Design review of a minibinder against Immunity protein 22

The target was Immunity protein 22 from Bacteroidota.

Target sequence: MTLEILPDKGFKLNSEFFYWSDERKSVRQKLKTHYKEDDRVIEMSQFFDGDTNHNIDQKRDIYEDTNGMKNYFFLSFDKDNKLCDLEVHWGIKILIDNIEMEFGKDIDIYLNHLKLKGYDFKEIEQGNYLFEKLKITIADSESTGGEGNGLSYFYFGQNIKHLIEY

Starting binder sequence: MIEKIFSDDSPLSYPILFSLFRLIRKKIRGMKNDDEKVELIAKLFEAFEDVPDEDVKFVAKQMKKLIEDVKDPELRELLEKIADSLFNR

A model of the two together, with the target as the first chain:
């Protein structure tokens, strides 16, 4: 199962195209597989003096073991139920500008290959790398609670302001 | 009364949590005294105590970074001991 990144547009998965701002029902129809709806408000106001502007309206569909394969990924939607980001935890090959990335493989290979294609990155935390131009992050196993430097997490979003320091 | 943020049924959104901990760390660094810092850190301990096992090491690392901004070494040691008790599993 391969996820092809379409910079500034969205992604291709299972021969279907998914664009930023696609409606949630349309996304579900294209995938035609089981999902878990995980919608809730995360009450961050409890840490910010009751300021509800910090609250997070989480709207996402969790996909696990789709198409008879071992995988785990989330699709997230904005307040209007429009597709706005994705997270991949395992079981999906990621294709960006002809670079194919596999979970568990040495993350430095992918950092070097993307840099040679002209994509600069910033290590926003140890083992967590932000490519601002691509609006992606990749993270190694140590940064996500495991051991070593194997690729263990992939994020791609329409808007990455929350990852940029203010 | 602190609301739990995560459970086994709702896994972590790593980019959201990362940006959140950055905002919290900025808030702690702007606090004038350790009592305010400890109060906020204690709220975070309570909110994250049910974090799933696959995410607990990430949360523990973030909590340790917040504790480093507490000036009193005895308070830091106490907070680290509590964090180890909650997030070492």
């Amino acid at each position: 199962m391969t996820l092809e990144i379409l910079p500034d547009k969205g992604f291709k998965l299972n021969s279907e195209f998914f664009y930023w701002s696609d409606e949630r029902k349309s996304v579900r129809q294209k995938l035609k597989t089981h999902y878990k709806e995980d919608d809730r408000v995360i009450e961050m106001s409890q840490f910010f003096d009751g300021d509800t502007n910090h609250n997070i309206d989480q709207k996402r569909d969790i996909y696990e073991d789709t198409n008879g394969m071992k995988n785990y990924f989330f699709l997230s939607f904005d307040k209007d139920n429009k597709l706005c980001d994705l997270e991949v935890h395992w079981g999906i090959k990621i294709l960006i500008d002809n670079i194919e990335m596999e979970f568990g493989k040495d993350i430095d290979i992918y950092l070097n290959h993307l840099k040679l294609k002209g994509y600069d990155f910033k290590e926003i935390e140890q083992g967590n790398y932000l490519f601002e131009k691509l609006k992606i992050t990749i993270a190694d196993s140590e940064s996500t609670g495991g051991e070593g430097n194997g690729l263990s997490y992939f994020y791609f979003g329409q808007n990455i302001k929350h990852l940029i320091e203010y | 009364m602190i609301e739990k943020i995560f459970s086994d049924d709702s896994p972590l959104s790593y980019p959201i949590l990362f940006s959140l901990f950055r905002l919290i760390r900025k808030k702690i660094r702007g606090m004038k005294n350790d009592d305010e810092k400890v109060e906020l850190i204690a709220k975070l301990f309570e909110a994250f105590e049910d974090v799933p096992d696959e995410d607990v090491k990430f949360v523990a690392k973030q909590m340790k970074k917040l504790i480093e901004d507490v000036k009193d070494p005895e308070l830091r040691e106490l907070l680290e001991k509590i964090a180890d008790s909650l997030f070492n599993r």

All structures and changes in binding described here were predicted and scored by a computational model, not measured.

The first mutant of the binder was Leu12Lys/Ile24Leu. Leu12, in the N-terminal loop, grazed the target's Arg60, Phe74 and Glu87, while Ile24 in helix 1 rested on the target's Phe48. The mutant was inferior to the starting design by the score. Leu24 shifted to the target's Met44 and Phe47, and Lys12 remained marginal. A lysine near Arg60 or the altered packing could have been responsible.

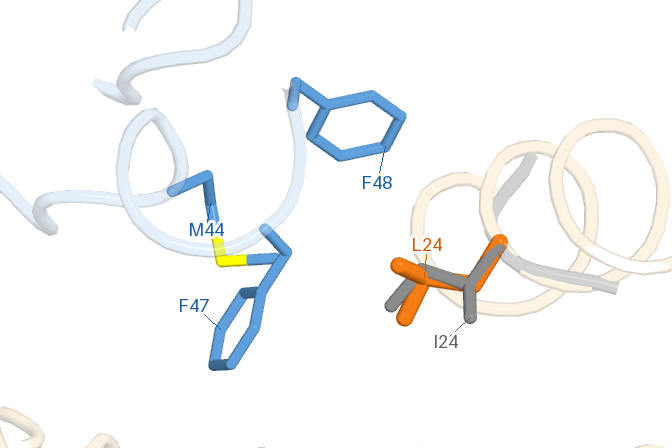
Ile24Leu near the target's Met44, Phe47 and Phe48, with the old side chain gray, the new one orange and target residues blue. Only one of the repeated predictions is pictured each time, with dashes for its possible hydrogen bonds; the text follows the consensus of the predictions, so the two can differ.

In Ser10Asp/Ile16Gln, the loop serine had hydrogen-bonded to the target's Asp38, Arg40 and Arg60, and the helix 1 isoleucine had leaned on the target's Ile56. By the score, this was inferior to the running best, still the starting design. Asp10 traded those hydrogen bonds for a salt bridge to the target's Lys36 and sat close to Asp38. Charge repulsion probably hurt, as may a polar Gln16 against Ile56.

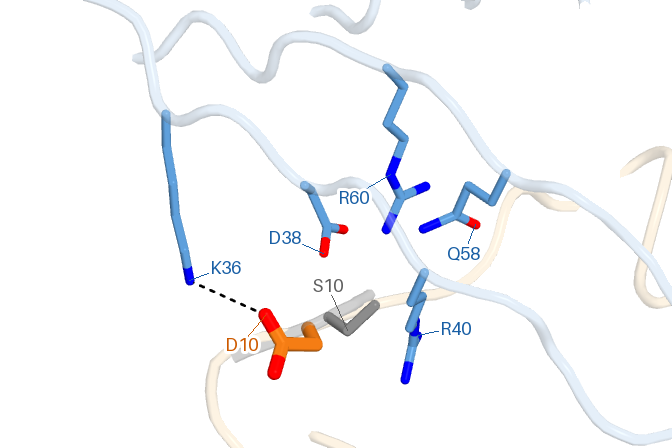
Ser10Asp with the target's Lys36, Asp38, Arg40 and Arg60.

Phe18Tyr/Lys65Arg replaced a helix 1 ring lying against the target's Ile124 and Glu125, and a helix 3 lysine paired with that glutamate. The score was essentially unchanged, and neither mutation was kept. Tyr18 lost Ile124 but stayed on Glu125, and Arg65 retained the salt bridge, so the chemistry was largely conserved.

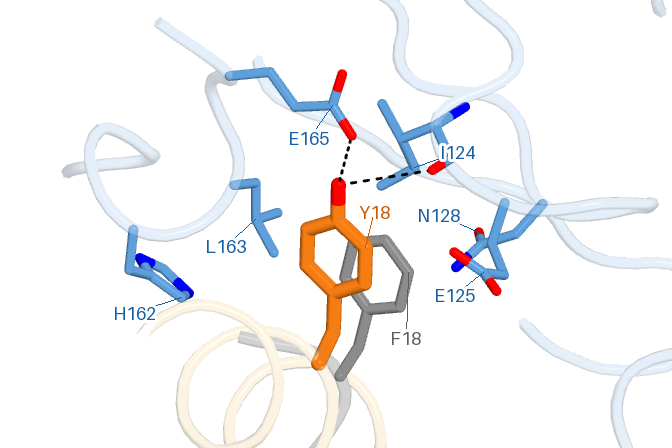
Phe18Tyr with the target's Ile124, Glu125 and Asn128.

Next came Glu3Lys/Leu23Lys. Glu3, in the loop, lay against the target's like-charged Glu43 and made a backbone hydrogen bond to its Gln46. Leu23, in helix 1, contacted the target's Phe48. This mutant was superior by the score and became the running best. Lys3 formed a salt bridge with Glu43 and kept the backbone bond, while Lys23 still lay along Phe48. The binder's Asp9 also gained a salt bridge to the target's Lys36. Relief of repulsion at Glu43 was the likeliest reason, although neither mutation was tested alone.

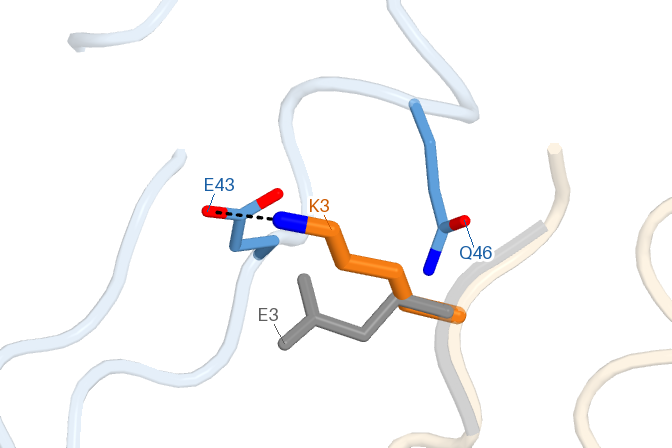
Glu3Lys with the target's Glu43 and Gln46.

Ile24Arg/Lys61Pro changed an isoleucine now nestled against the target's Phe47 and Phe48, and a helix 3 lysine that skimmed its Gln126, Glu142 and Ser143. The result was far inferior by the score. Arg24 still reached both rings and hydrogen-bonded to the Phe47 backbone, but the binder's Lys27 and Leu40 lost their hold on this aromatic patch. Pro61 made no lasting contact. A charge in the greasy patch and a helix-disrupting proline were both plausible causes.

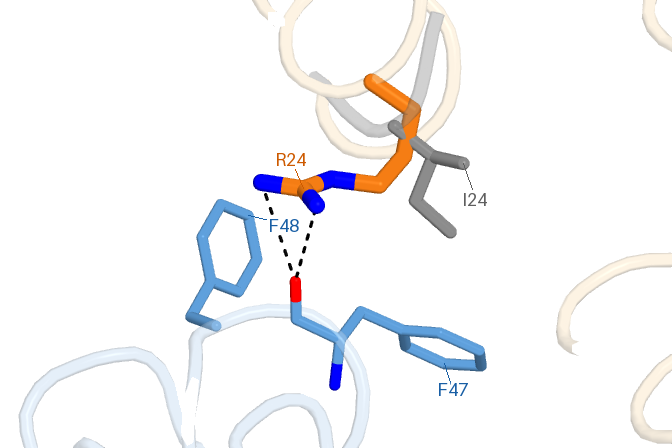
Ile24Arg with the target's Phe47 and Phe48.

Before Phe18Gly/Lys61Ile, the phenylalanine covered the target's Ile124, Glu125 and Leu163, and the lysine was peripheral. The score rated the mutant inferior to the running best. Neither new residue held any contact, and a new salt bridge from the binder's Arg22 to the target's Glu125 did not compensate. Glycine probably gave up useful packing and loosened helix 1.

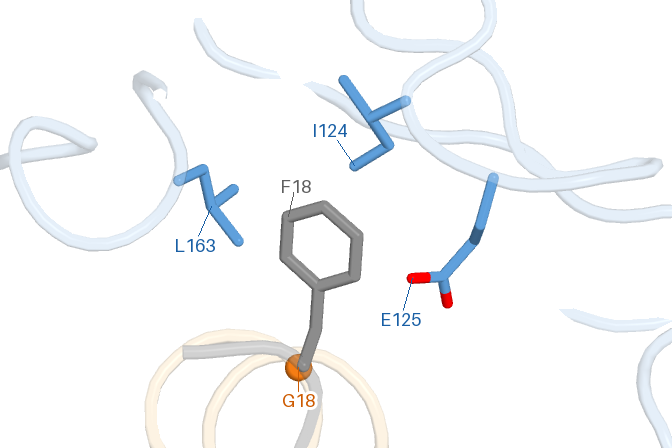
Phe18Gly with the target's Ile124, Glu125 and Leu163.

Ser13Gly/Arg22Met removed a loop hydroxyl bonded to the target's Glu87, and a helix 1 arginine that bonded to the target's Leu163 backbone and rested on Glu165. It proved inferior by the score. Met22 stayed against Glu165, but both hydrogen bonds vanished, as did the contacts of the binder's Ile16 and Lys23 with the target's Ile56 and Phe48. The loss of polar anchors likely outweighed small gains along the loop.

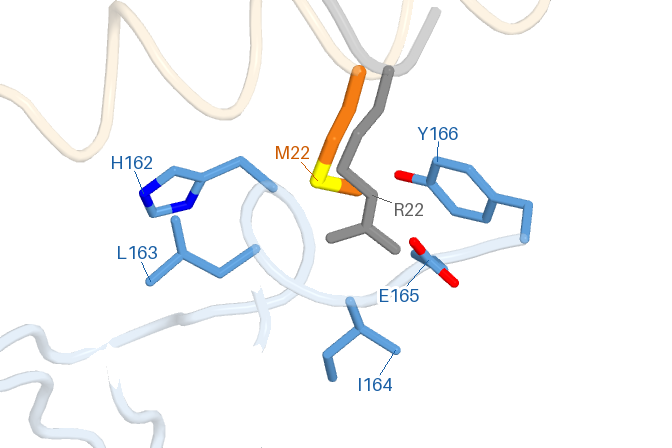
Arg22Met with the target's Leu163 and Glu165.

In Ser13Glu/Arg25Lys, the serine had the same bond to the target's Glu87, while Arg25 in helix 1 only brushed its Glu125. By the score, the pair was inferior. Glu13 pressed its carboxylate close to Glu87, and Lys25 made no stable contact. The binder's Ile5 also left the target's Phe47. Replacing a hydrogen bond with repulsion was the probable cost.

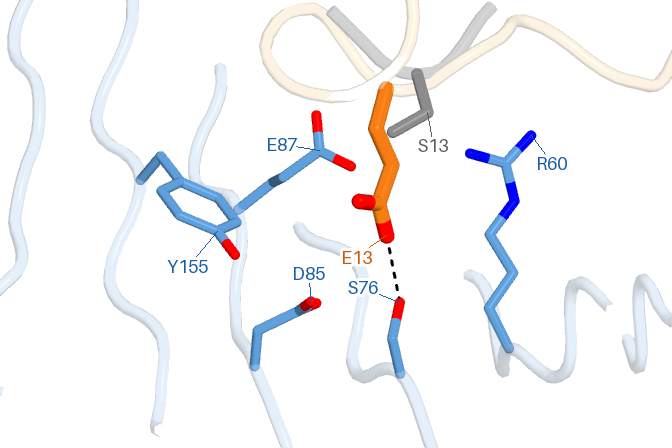
Ser13Glu with the target's Arg60, Asp85 and Glu87.

Phe18Trp/Lys61His altered the ring on the target's Ile124, Glu125 and Leu163, together with the peripheral lysine. This mutant was inferior to the running best by the score. Trp18 moved to the target's Asn128, Ala139, Thr144 and Tyr153, and His61 stayed marginal. Helix 3 gained contacts with the target's Tyr72 and Thr144, while the binder's Asp9 lost its salt bridge. The contacts did not clearly explain the decline.

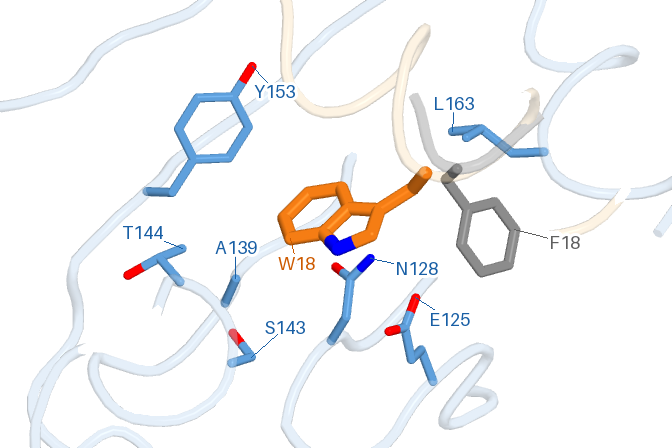
Phe18Trp with the target's Asn128, Ala139, Thr144 and Tyr153.

Phe18Tyr/Ala47His changed the same ring and a helix 2 alanine that abutted the target's Phe47. The score placed it as inferior. Tyr18 hydrogen-bonded to the target's Ile124 backbone, and His47 met Phe47, which the binder's Ile5 no longer touched. Since tyrosine had been tolerated earlier in another pairing, crowding by histidine was the stronger suspect.

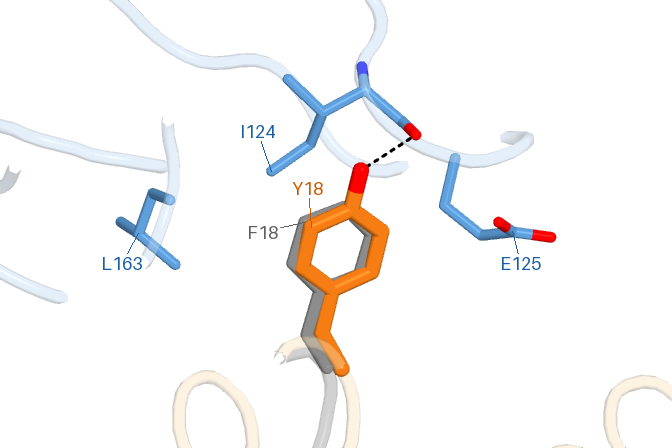
Phe18Tyr with the target's Ile124, Glu125 and Leu163.

Ile5Leu/Pro15Asp followed. Ile5, in the loop, touched the target's Ile42 and Phe47 and made a backbone bond to its Arg40. Pro15, early in helix 1, sat on the target's Tyr153 and Tyr155. The mutant was superior by the score, so both mutations joined the running best. Leu5 kept Arg40 and Phe47. Asp15 lay against Tyr155 and added a hydrogen bond to the target's His162 and a backbone-mediated one to Tyr153. The binder's Arg22 took over the salt bridge to the target's Glu125 from Lys65. The new hydrogen bonds plausibly helped, though Leu5 may have contributed.

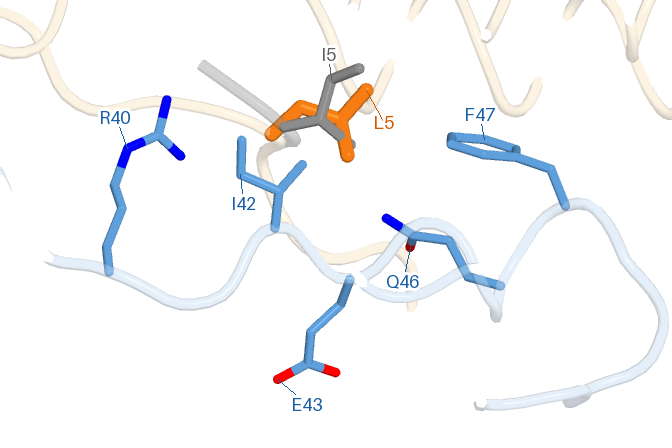
Ile5Leu with the target's Arg40, Ile42 and Phe47.

Asp69Glu/Phe87Arg involved residues in helices 3 and 4 that had no lasting contact with the target. It was level with the running best by the score and was not kept. Glu69 remained free, and Arg87 reached the backbone of the target's Gly145, an outlying bond that apparently added little.

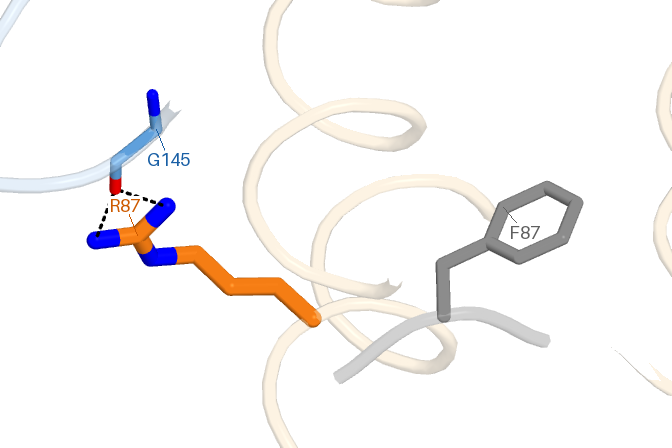
Phe87Arg with the target's Gly145.

Lys3Ser/Asp15Gln replaced the lysine paired with the target's Glu43 and the aspartate bonded to its Tyr153 and His162. The score hardly moved, and the running best stood. Ser3 hydrogen-bonded to Glu43, and Gln15 preserved the bonds of Asp15. This suggested that a compatible polar group mattered more than a charge at both positions.

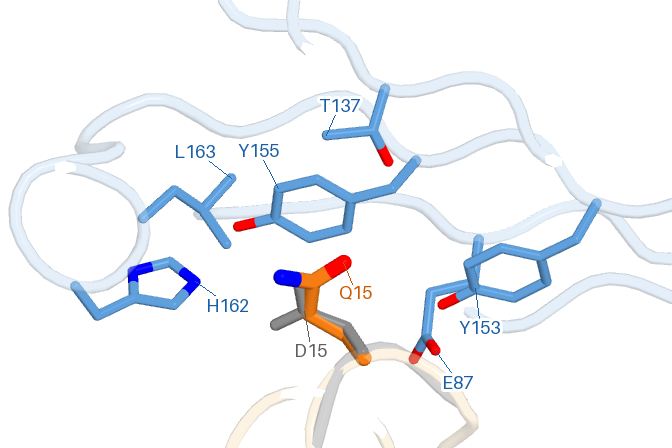
Asp15Gln with the target's Tyr153, Tyr155 and His162.

In Ser10Glu/Arg22Asn, the serine had bonded to the target's Asp38 and Arg40, and the arginine had paired with its Glu125. This combination was inferior by the score. Glu10 lost the hydrogen bonds and sat near Asp38, repeating the likely repulsion of Asp10. Asn22 touched the target's Tyr166 instead of Glu125, and the return of the binder's Lys65 salt bridge did not make up the difference.

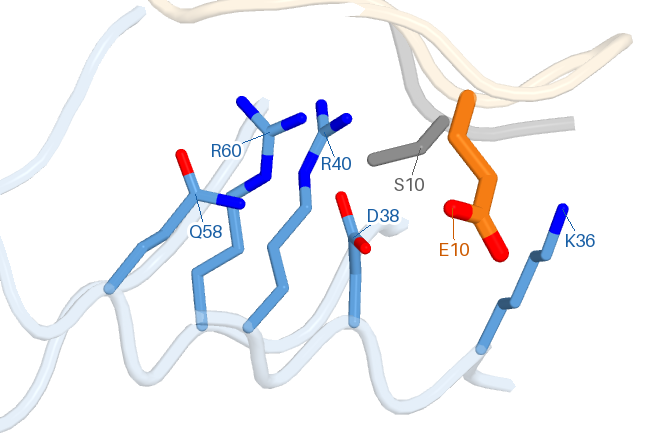
Ser10Glu with the target's Asp38, Arg40 and Arg60.

Pro11Thr/Ile16Val changed a loop proline that rested on the target's Ile62 and Phe74 with a backbone bond to Arg60, and an isoleucine touching the target's Ile42 and Ile56. The outcome was a near tie by the score, and neither mutation was carried forward. Thr11 exchanged the packing for a side-chain bond to Arg60, and Val16 kept only Ile56. The binder's Leu12 took up Ile42, so gains and losses may have cancelled.

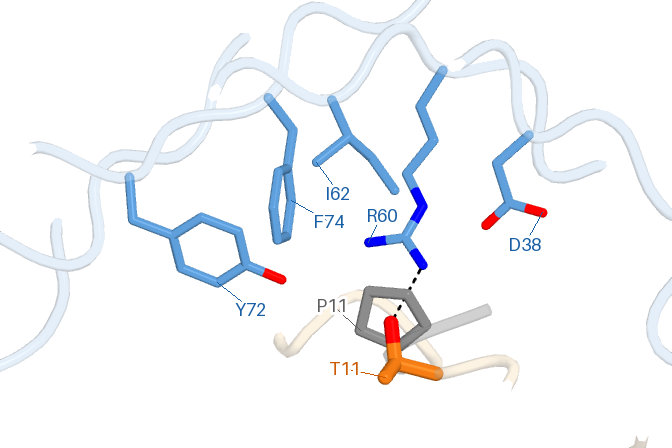
Pro11Thr with the target's Arg60, Ile62 and Phe74.

Ile2Leu/Asp9Glu altered loop residues that respectively grazed the target's Gln46 and lay against its Lys36, the latter with a backbone hydrogen bond. By the score it was indistinguishable from the running best, which was retained. Leu2 settled onto Gln46, and Glu9 kept the backbone bond, which presumably depended little on side-chain length.

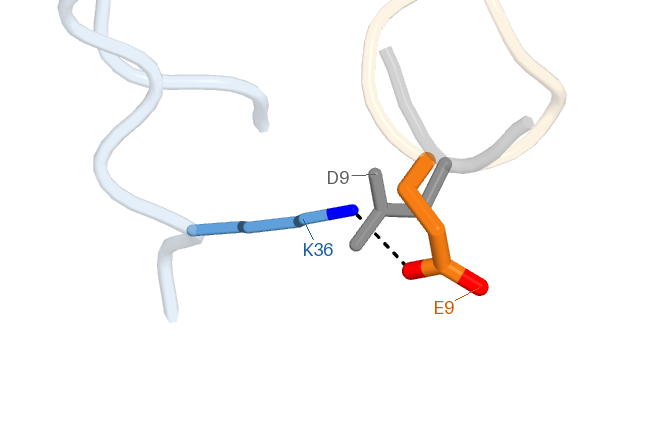
Asp9Glu with the target's Lys36.

The best design overall carried Glu3Lys/Ile5Leu/Pro15Asp/Leu23Lys. It was far superior to the start by the score, with a confidently predicted interface.

Final binder sequence: MIKKLFSDDSPLSYDILFSLFRKIRKKIRGMKNDDEKVELIAKLFEAFEDVPDEDVKFVAKQMKKLIEDVKDPELRELLEKIADSLFNR

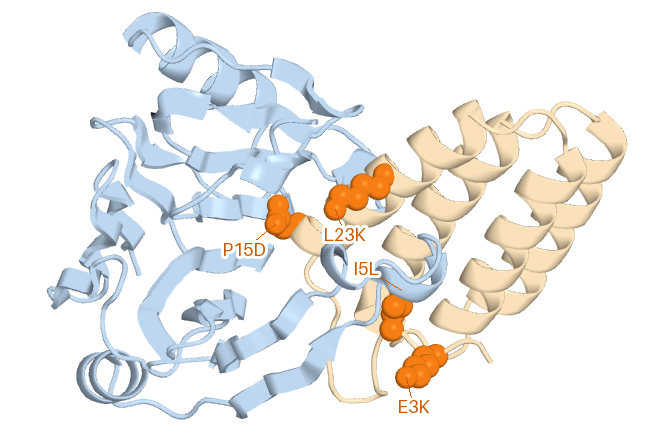
The final complex, with the target pale blue, the binder pale orange and side chains that differ from the start as orange spheres.

The predictions favored a binder that surrounded the target's Phe47 and Phe48 with nonpolar surface: Leu5, Leu20, Ile24, Leu40, Leu44 and a small Ala47, supported by the aliphatic stems of Lys23, Lys27 and Lys43. They also favored an aliphatic residue at binder position 16 against the target's Ile56, and phenylalanine at 18 near the target's Glu125, with tyrosine tolerated in one pairing.

Among the polar contacts, the model preferred serines at binder positions 10 and 13, facing the target's Asp38 and Glu87, and arginine at 22 near its Glu125. Lysine or serine suited position 3 opposite the target's Glu43, and aspartate or glutamine suited position 15 beside its His162. Backbone hydrogen bonds from binder positions 3, 5, 9 and 11 held the loop in place and survived side-chain changes.

The predictions argued most consistently against acidic residues facing the target's carboxylates, at binder positions 3, 10 and 13. Glycine or tryptophan at 18, arginine at 24, histidine at 47 and proline in helix 3 also appeared only in inferior mutants, although each came with a second mutation that may have shared the blame.